# A minibinder against a TetR/AcrR family regulator

The target was a TetR/AcrR family transcriptional regulator C-terminal domain-containing protein from Nocardia farcinica: MTESTVGAGVTTRRTSEFQGAEIVIGALLRAGLEGREAASCYRALVAVALSYASVEATVMALPSEARAGDREAWSNEYLALSPTRYPSIAAVAAHLADVDEDDQFDLILELFLDAIEVRAKRR

The starting design was a 76-residue minibinder: DDDDDDDERVMELVRKILKIAARLFRHLGTALLLLIIAAIARGGNPEELREIAEEYQEDADELWEEYIEVLEELES

In silico complex, binder last:
Amino acid sequence: MTESTVGAGVTTRRTSEFQGAEIVIGALLRAGLEGREAASCYRALVAVALSYASVEATVMALPSEARAGDREAWSNEYLALSPTRYPSIAAVAAHLADVDEDDQFDLILELFLDAIEVRAKRR
Amino acid sequence: DDDDDDDERVMELVRKILKIAARLFRHLGTALLLLIIAAIARGGNPEELREIAEEYQEDADELWEEYIEVLEELES
């Protein structure tokens, strides 16, 4: 029973992974990307999502008090930098700590999808 | 036929599918990583990490349902 149960569980997980990949790659092909480029864009999309997952899991594993203090300390460091030496940082320093991770992820997805659309239109 | 309108519709559906898939991958990845951290951790709050991982798994289930709805809309 154990081997059959484990084998079935592994097969189901692999099937879900394969179906997810099939759907995403299929969408990229429908957009007009070709073989190697479609594969590279699929891997890039997965890499973006997993990069965010890695950071998010690490942050969520911290105690809640440490999470809040880290953001405040980070923000104060950028706000304290010399605007003469770091004028570009100074121009945006007040906004750097206000970026929500979900809003940042949505922005990265929109930028990525815009790039995919541009590349698909070149064909 | 109007090829430009069809291309715009396809691209909108592709963008929607890719957004849902990316969010699904993020939430499932986060849940898996939290379960790994909870399994390895000695001391701290492994039960809390498991509860947080469950929330990400529930979010992923909701995204999967939304994904299925988009596929049905595309096929209709």
């Amino acid at each position: 029973m154990t081997e059959s149960t484990v084998g079935a569980g592994v097969t189901t997980r692999r099937t879900s992974e394969f179906q997810g990949a099939e759907i995403v790659i299929g969408a990229l092909l429908r957009a007009g990307l070709e073989g190697r480029e479609a594969a590279s864009c699929y891997r890039a999309l997965v890499a973006v999502a997993l990069s965010y997952a890695s950071v998010e899991a690490t942050v969520m594993a911290l105690p809640s008090e440490a999470r809040a203090g880290d953001r405040e300390a980070w923000s104060n460091e950028y706000l304290a930098l010399s605007p003469t030496r770091y004028p570009s940082i100074a121009a945006v320093a007040a906004h750097l700590a206000d970026v929500d991770e979900d809003d940042q992820f949505d922005l990265i997805l929109e930028l990525f999808l815009d790039a995919i659309e541009v590349r698909a239109k070149r064909r | 036929d109007d090829d430009d309108d069809d291309d715009e519709r396809v691209m909108e559906l592709v963008r929607k599918i890719l957004k849902i898939a990316a969010r699904l991958f993020r939430h499932l990845g986060t849940a898996l990583l939290l379960l790994i951290i909870a399994a390895i951790a000695r001391g701290g709050n492994p039960e809390e990490l498991r509860e947080i991982a469950e929330e990400y798994q529930e979010d992923a289930d909701e995204l999967w349902e939304e994904y299925i709805e988009v596929l049905e809309e595309l096929e209709s």

The site was a helical surface whose hydrophobic middle included target Val24, Leu28, Leu45, Leu109 and Leu113. Acidic target residues bordered it: Glu110, Asp114 and Glu117 toward one end, and Glu56, Asp102 and Asp106 further along. The binder laid its first helix along this surface, while its second reached target Ile23, Glu56 and Met60. All structures and effects on binding were computed, not measured, and may be mistaken.

Each step modified the parent sequence, meaning the best design up to that point.

## The first helix and its flanks

Step 1 was p.Leu33Asn + p.Ala38Arg + p.Glu72Arg. Binder Leu33 had rested against target Ser54 and Ala57, while the other two had no lasting contact. The modelled interaction got weaker. Asn33 kept only target Ala57, and binder Ile52 lost target Met60. A polar amide may have covered this surface less well than leucine, though the arginines could also have contributed.

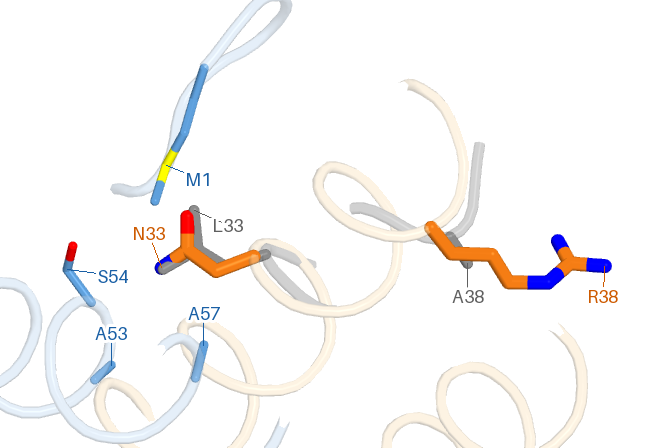
Substitutions p.Leu33Asn + p.Ala38Arg are shown with target Ala53, Ser54 and Ala57, with old side chains gray, new ones orange and target residues blue. Dashes in these pictures mark polar contacts in a single prediction; only those that persist from model to model count as bonds in the text.

Step 2 combined p.Val14Ala + p.Glu65Lys + p.Leu71Met. Binder Val14 had touched target Ala27 and Ala31, Leu71 had touched target Ile23, and Glu65 had no steady partner. The modelled interaction was essentially unchanged, and the parent sequence stayed. Ala14 retained valine's partners, Met71 merely grazed target Arg30, and binder Phe25 and Trp64 gained target Gly20 and Ile23, respectively. Gains and losses may have cancelled.

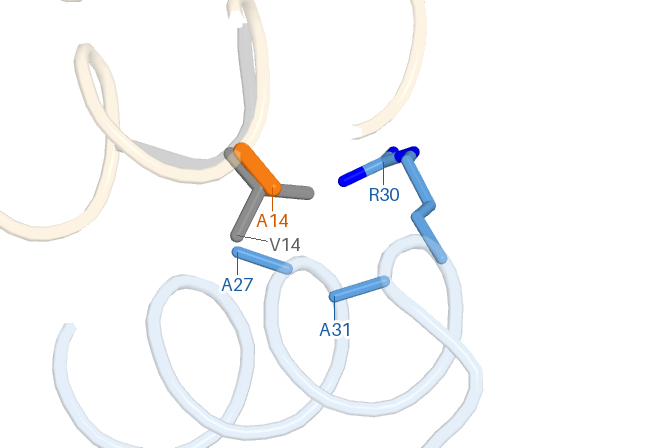
Substitution p.Val14Ala is shown with target Ala27, Arg30 and Ala31.

Step 3 introduced p.Ala22Ile + p.Arg26Val. Binder Ala22 had sat against target Leu45 and Leu109. Binder Arg26 had lain along target Tyr52 and Phe105, forming salt bridges to Glu56 and Asp102. The result was a weaker modelled interaction. Ile22 kept alanine's partners, and Val26 met target Ala49, Ala53 and Phe105. The lost salt bridges were a likely cost, since valine offers packing but no charge.

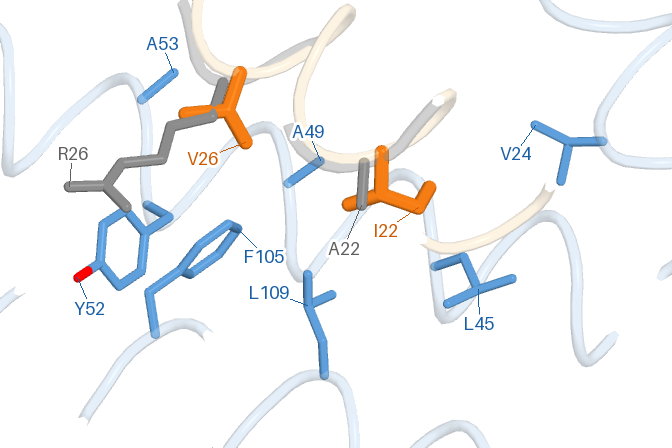
Substitutions p.Ala22Ile + p.Arg26Val appear with target Leu45, Tyr52, Phe105 and Leu109.

Step 4 was p.Ile17Leu + p.Asp61Glu. Binder Ile17 had brushed target Ile23 and Ala27, and Asp61 had no steady contact. The modelled interaction got stronger, and this became the parent sequence. Neither new side chain changed partners, but binder Arg26 gained target Ala49 and Ala53. The helix may have settled differently, although the local contacts did not explain the gain.

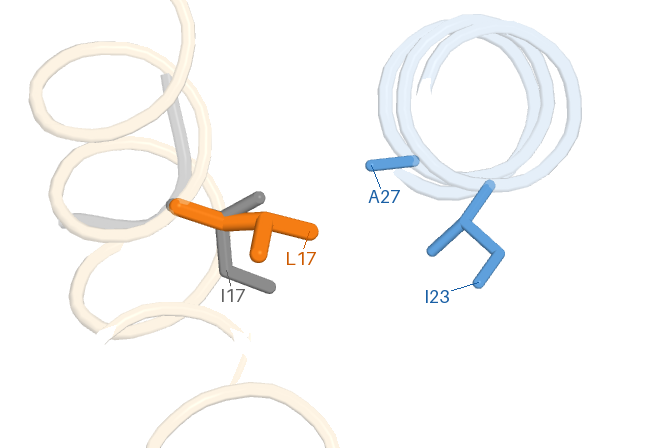
Substitution p.Ile17Leu is drawn beside target Ile23 and Ala27.

## The two ends of the site

Step 5 made p.Met11Ile + p.Val14Ala + p.Leu71Met. Binder Met11 had spanned target Ala31 and Glu117, while Val14 and Leu71 had met target Ala27 and Ile23, respectively. The modelled interaction became much weaker. Ile11 kept only target Glu117, Ala14 shifted to target Arg30 and Ala31, and Met71 grazed target Arg30. Binder Arg15 lost its hydrogen bond to the backbone of target Leu113, and binder Arg26 lost its recent gains. Two of these substitutions had been tolerated in step 2, so shortening neighbouring positions 11 and 14 together may have been the problem.

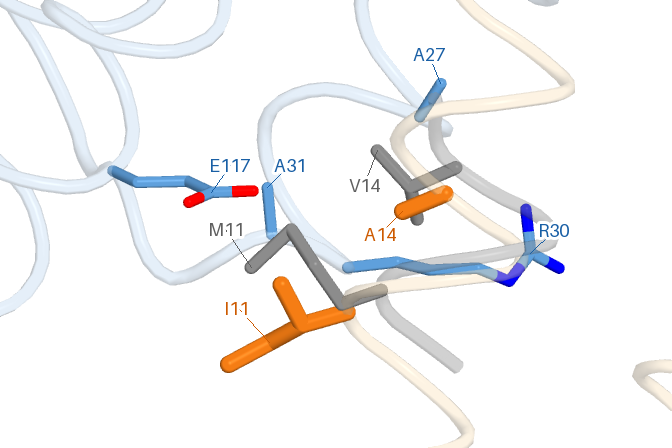
Substitutions p.Met11Ile + p.Val14Ala appear with target Ala27, Arg30, Ala31 and Glu117.

Step 6 paired p.Met11Ser + p.Glu61Gln. Of these binder residues, only Met11 had steady partners, target Ala31 and Glu117. A much weaker modelled interaction followed. Ser11 hardly reached target Glu117, and binder Arg15 again lost its hydrogen bond to the target backbone. Serine was probably too small and polar to fill the space.

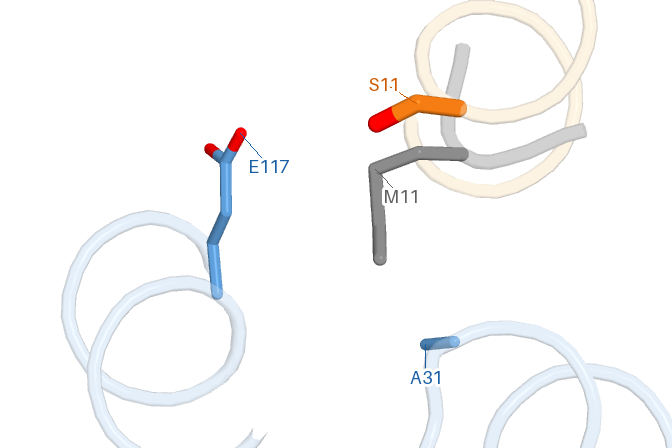
Substitution p.Met11Ser is shown with target Ala31 and Glu117.

Step 7 was p.Ile37Leu + p.Tyr56Phe + p.Leu74Met. Binder Ile37 had contacted target Ala61, Tyr56 had hydrogen-bonded to target Glu56, and Leu74 had leaned on target Arg30. The modelled interaction weakened. Leu37 only skimmed target Ala57 and Ala61, while Met74 kept its partner. Phe56 touched target Glu56 and Met60 but lacked the bonding hydroxyl. That loss plausibly mattered, even though binder Thr30 gained a hydrogen bond to the same glutamate.

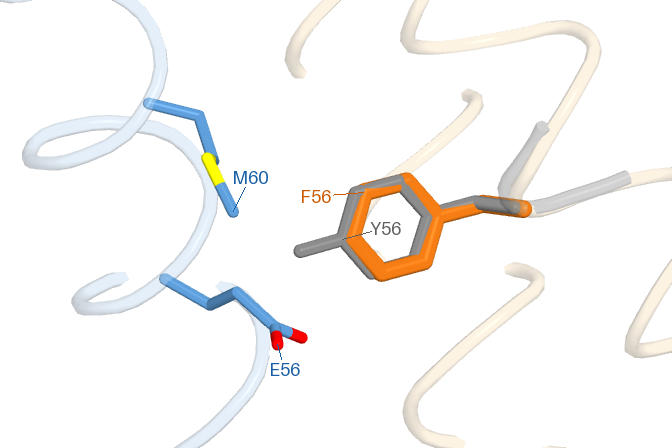
Substitution p.Tyr56Phe is drawn with target Glu56 and Met60.

## The hydrophobic middle and its acidic border

Step 8 brought p.Val14Phe + p.Phe25Gln. In the parent sequence, Val14 had touched target Ala27, and Phe25 had nestled against target Tyr42 and Val46. The modelled interaction weakened sharply. Phe14 reached target Ala27 and Arg30, and Gln25 moved to target Ala49 and Leu50. Binder Leu18 lost target Leu28, and binder Arg15 lost its backbone partner. Extra bulk at 14, the missing aromatic ring at 25, or both may have unseated the helix.

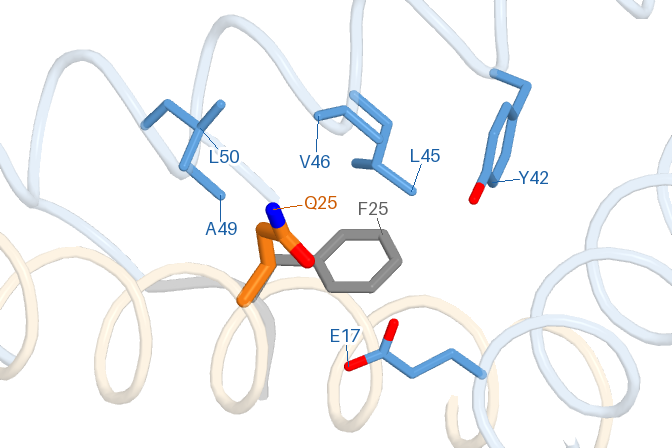
Substitution p.Phe25Gln appears with target Tyr42, Val46, Ala49 and Leu50.

Step 9 was p.Leu17Pro + p.Leu34Asp. Binder Leu17 had lightly touched target Ile23 and Ala27, and Leu34 had covered target Ala57. The modelled interaction was far weaker, and the binder could not be placed reliably. Proline lacks the backbone NH that a helix uses for hydrogen bonding and may have disrupted it, while aspartate put charge at a nonpolar contact.

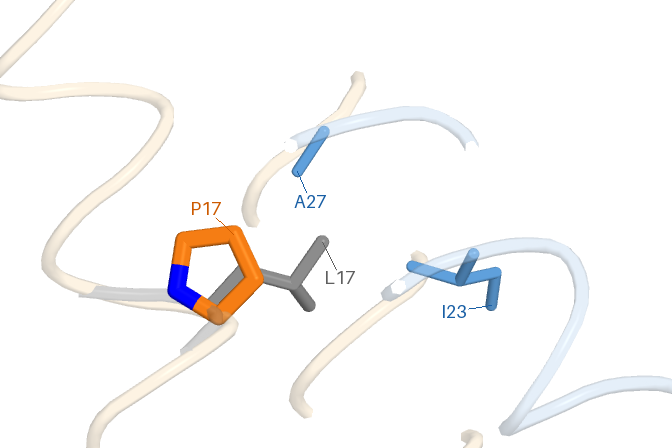
Substitution p.Leu17Pro is shown with target Ile23 and Ala27.

Step 10 combined p.Arg15Lys + p.Lys19Arg + p.Ala41Gln. Binder Arg15 had formed salt bridges with target Glu110, Asp114 and Glu117, besides touching and hydrogen-bonding to Leu113. Binder Lys19 had engaged target Glu110 and Leu113, and Ala41, in the binder's loop, had no steady partner. A stronger modelled interaction made this the parent sequence. Lys15 gave up the hydrogen bond and target Glu110, but Arg19 still paired with that glutamate and added target Leu109. Binder Phe25 also gained target Val24. The broader packing may have outweighed the polar losses.

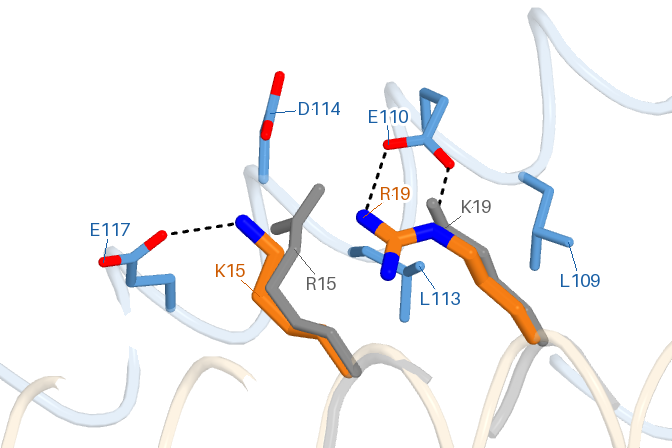
Substitutions p.Arg15Lys + p.Lys19Arg appear with target Leu109, Glu110, Leu113, Asp114 and Glu117.

Step 11 made p.Leu18Ala + p.Arg23Lys + p.Ile40Thr. Binder Leu18 had fitted against target Leu28 and Leu113, Arg23 had paired with target Asp106, and Ile40 had no regular contact. The modelled interaction got much weaker. Lys23 preserved the salt bridge and added target Phe105, whereas Ala18 scarcely reached target Ala27, Leu45 and Leu113. An underfilled hydrophobic middle was the likeliest explanation.

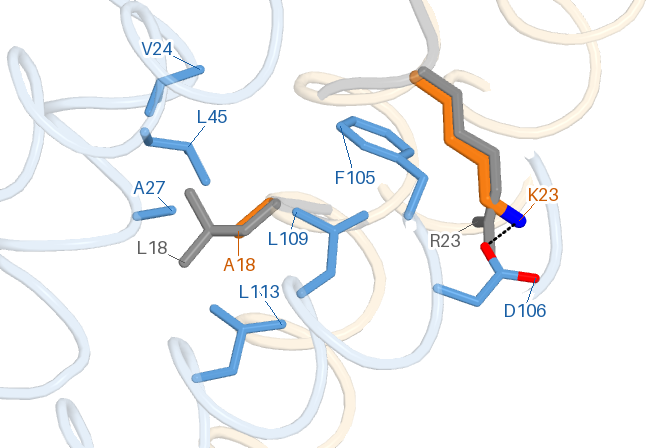
Substitutions p.Leu18Ala + p.Arg23Lys are drawn with target Ala27, Leu45, Phe105, Asp106 and Leu113.

Step 12 was p.Met11Ser + p.Arg26Pro. Binder Met11 had contacted target Ala31 and Glu117. Binder Arg26 had lain against target Ala49, Tyr52 and Phe105 while bridging Glu56 and Asp102. The modelled interaction weakened greatly, and no dependable arrangement emerged. Proline removed the charge and probably distorted the helix, adding to the suspected cost of serine.

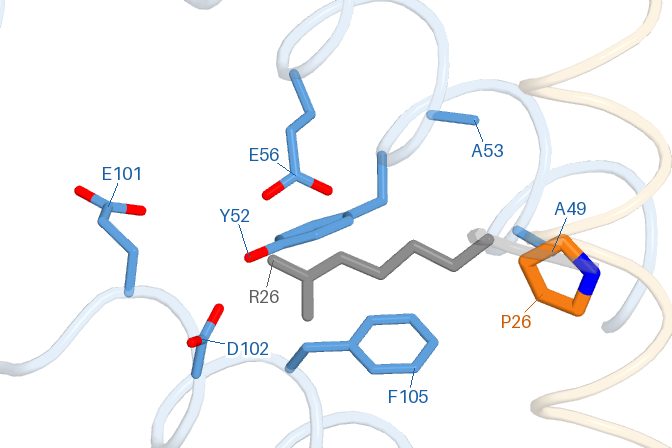
Substitution p.Arg26Pro appears with target Tyr52, Glu56, Asp102 and Phe105.

Step 13, p.Ala39Gly + p.Gln57Asp, changed two binder residues without lasting target contacts. The modelled interaction came out much weaker. Neither replacement found a partner, and binder Thr30 gained a hydrogen bond to target Glu56, so the contacts did not explain the result. Glycine and aspartate are poor helix formers and may have destabilized the binder.

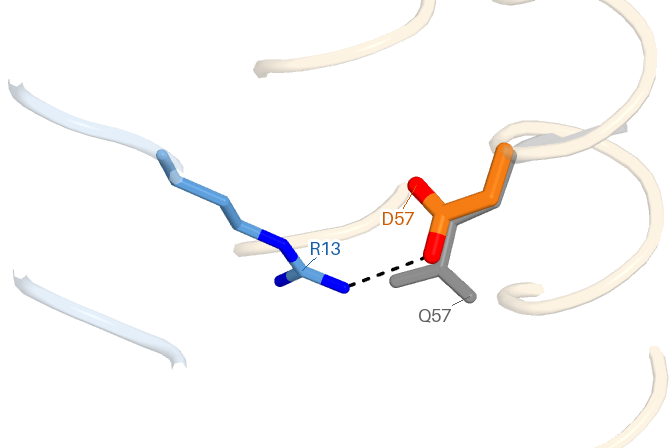
Substitution p.Gln57Asp is shown with target Arg13.

Step 14 paired p.Val10Gln + p.Leu18Phe. Binder Val10 had grazed target Arg30, and Leu18 had met target Leu28 and Leu113. This gave a far weaker modelled interaction. Gln10 stayed marginal, while Phe18 kept leucine's partners and added target Ala27 and Ile116. More contacts need not mean a better fit, and the rigid ring may have crowded this spot.

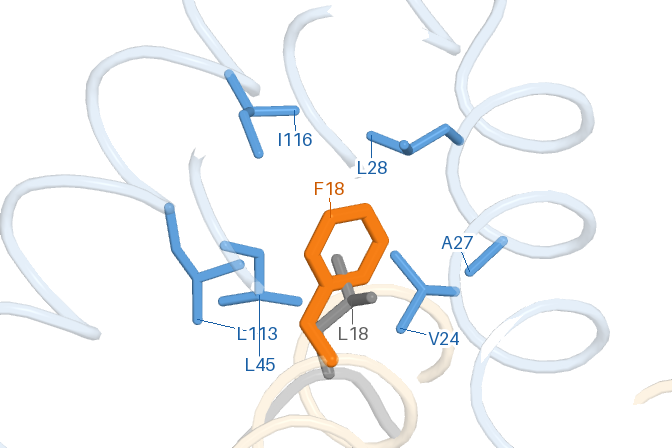
Substitution p.Leu18Phe is drawn with target Ala27, Leu28, Leu113 and Ile116.

## The rims around target Ala57, Arg30 and Glu117

Step 15 was p.Leu34Trp + p.Leu74Glu. These binder leucines had rested on target Ala57 and Arg30, respectively. The modelled interaction became much weaker. Neither replacement held a steady contact, so no salt bridge formed with target Arg30. Binder Leu18 and Phe25 also lost target Leu28 and Val24, respectively, suggesting that changes at the rims had disturbed the middle.

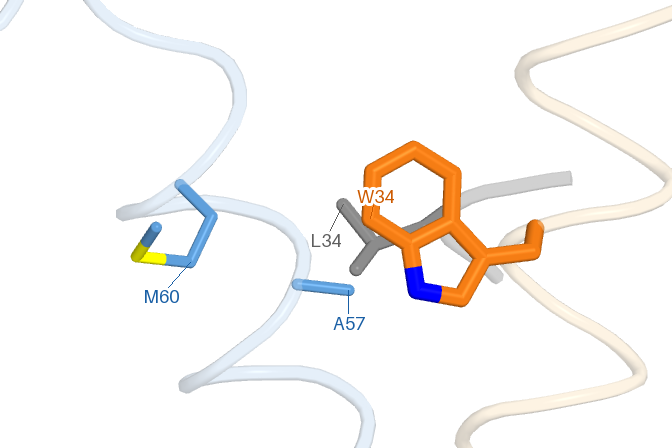
Substitution p.Leu34Trp appears with target Ala57 and Met60.

Step 16 introduced p.Val14Lys + p.Arg19Ile + p.Leu74His. Binder Val14 and Leu74 had touched target Ala27 and Arg30, respectively, and Arg19 had engaged target Leu109, Glu110 and Leu113. The modelled interaction weakened severely, leaving the binder's placement uncertain. Adding charge at a nonpolar contact while removing it beside a glutamate probably mismatched both surfaces.

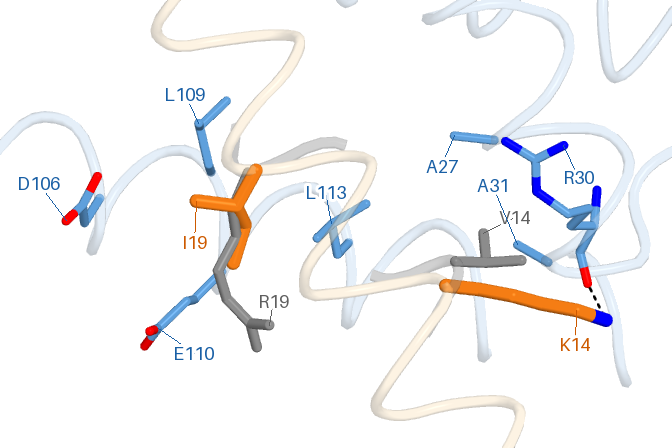
Substitutions p.Val14Lys + p.Arg19Ile are shown with target Ala27, Arg30, Leu109, Glu110 and Leu113.

Step 17 combined p.Met11Ile + p.Lys15Arg + p.Tyr67Leu. Binder Met11 had touched target Ala31 and Glu117, Lys15 had engaged target Leu113, Asp114 and Glu117, and Tyr67 had covered target Ile23. The modelled interaction grew stronger, and the substitutions were kept. Ile11 and Leu67 retained their predecessors' partners, while Arg15 recovered target Glu110 and the backbone hydrogen bond. Binder Val14 gained target Ala31, and binder Leu17 settled onto target Ile23 and Ala27. Arginines at both 15 and 19, together with closer packing, may have helped. Unlike in step 5, Ile11 had valine beside it at 14.

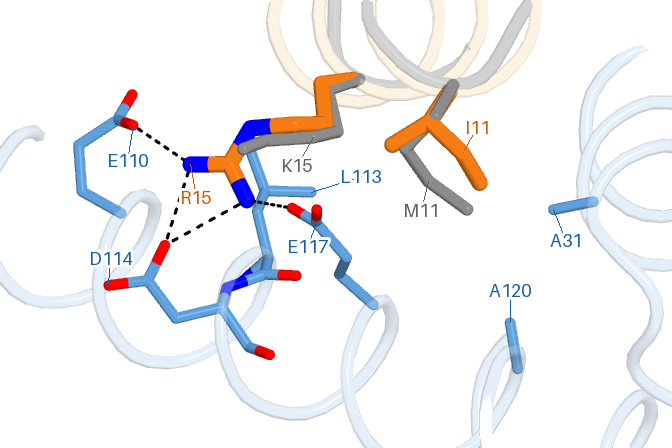
Substitutions p.Met11Ile + p.Lys15Arg appear with target Ala31, Glu110, Leu113, Asp114 and Glu117.

## The whole interface

The best design overall came from step 17: DDDDDDDERVIELVRKLLRIAARLFRHLGTALLLLIIAAIQRGGNPEELREIAEEYQEDAEELWEELIEVLEELES

It carried p.Met11Ile + p.Ile17Leu + p.Lys19Arg + p.Ala41Gln + p.Asp61Glu + p.Tyr67Leu, with position 15 back at arginine. Its modelled interaction was much stronger than the starting design's, and its interface was confidently predicted.

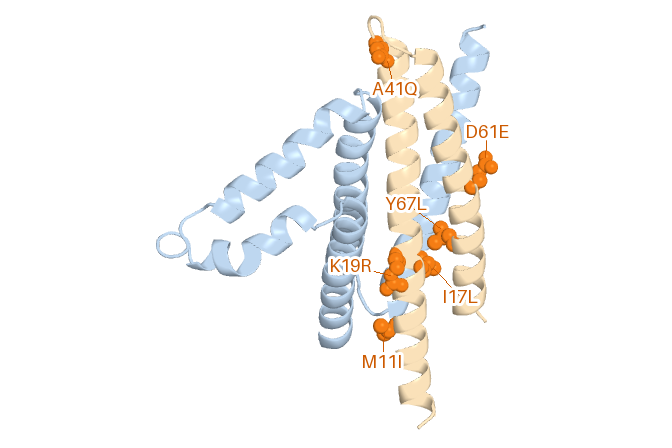
The final complex shows the target in pale blue, the binder in pale orange and side chains that differ from the start as orange spheres.

Substitutions always came in groups, so preferences at single positions remained inferences. The predictions favored an intact first helix with a closely fitted nonpolar face: methionine or isoleucine at 11 alongside Val14, leucine at 17 and 18, phenylalanine at 25, and aliphatic residues at 33, 34 and 37. They favored arginines at binder positions 15, 19, 23 and 26, facing the target's acidic border. On the second helix, they favored Tyr56 bonding to target Glu56, hydrophobic side chains around target Ile23, and Leu74 against target Arg30.

The predictions disfavored designs with proline or other poor helix formers in the helices, serine at 11, alanine or phenylalanine at 18, bulk or charge at 14 and 34, or no positive charge at 19 or 26.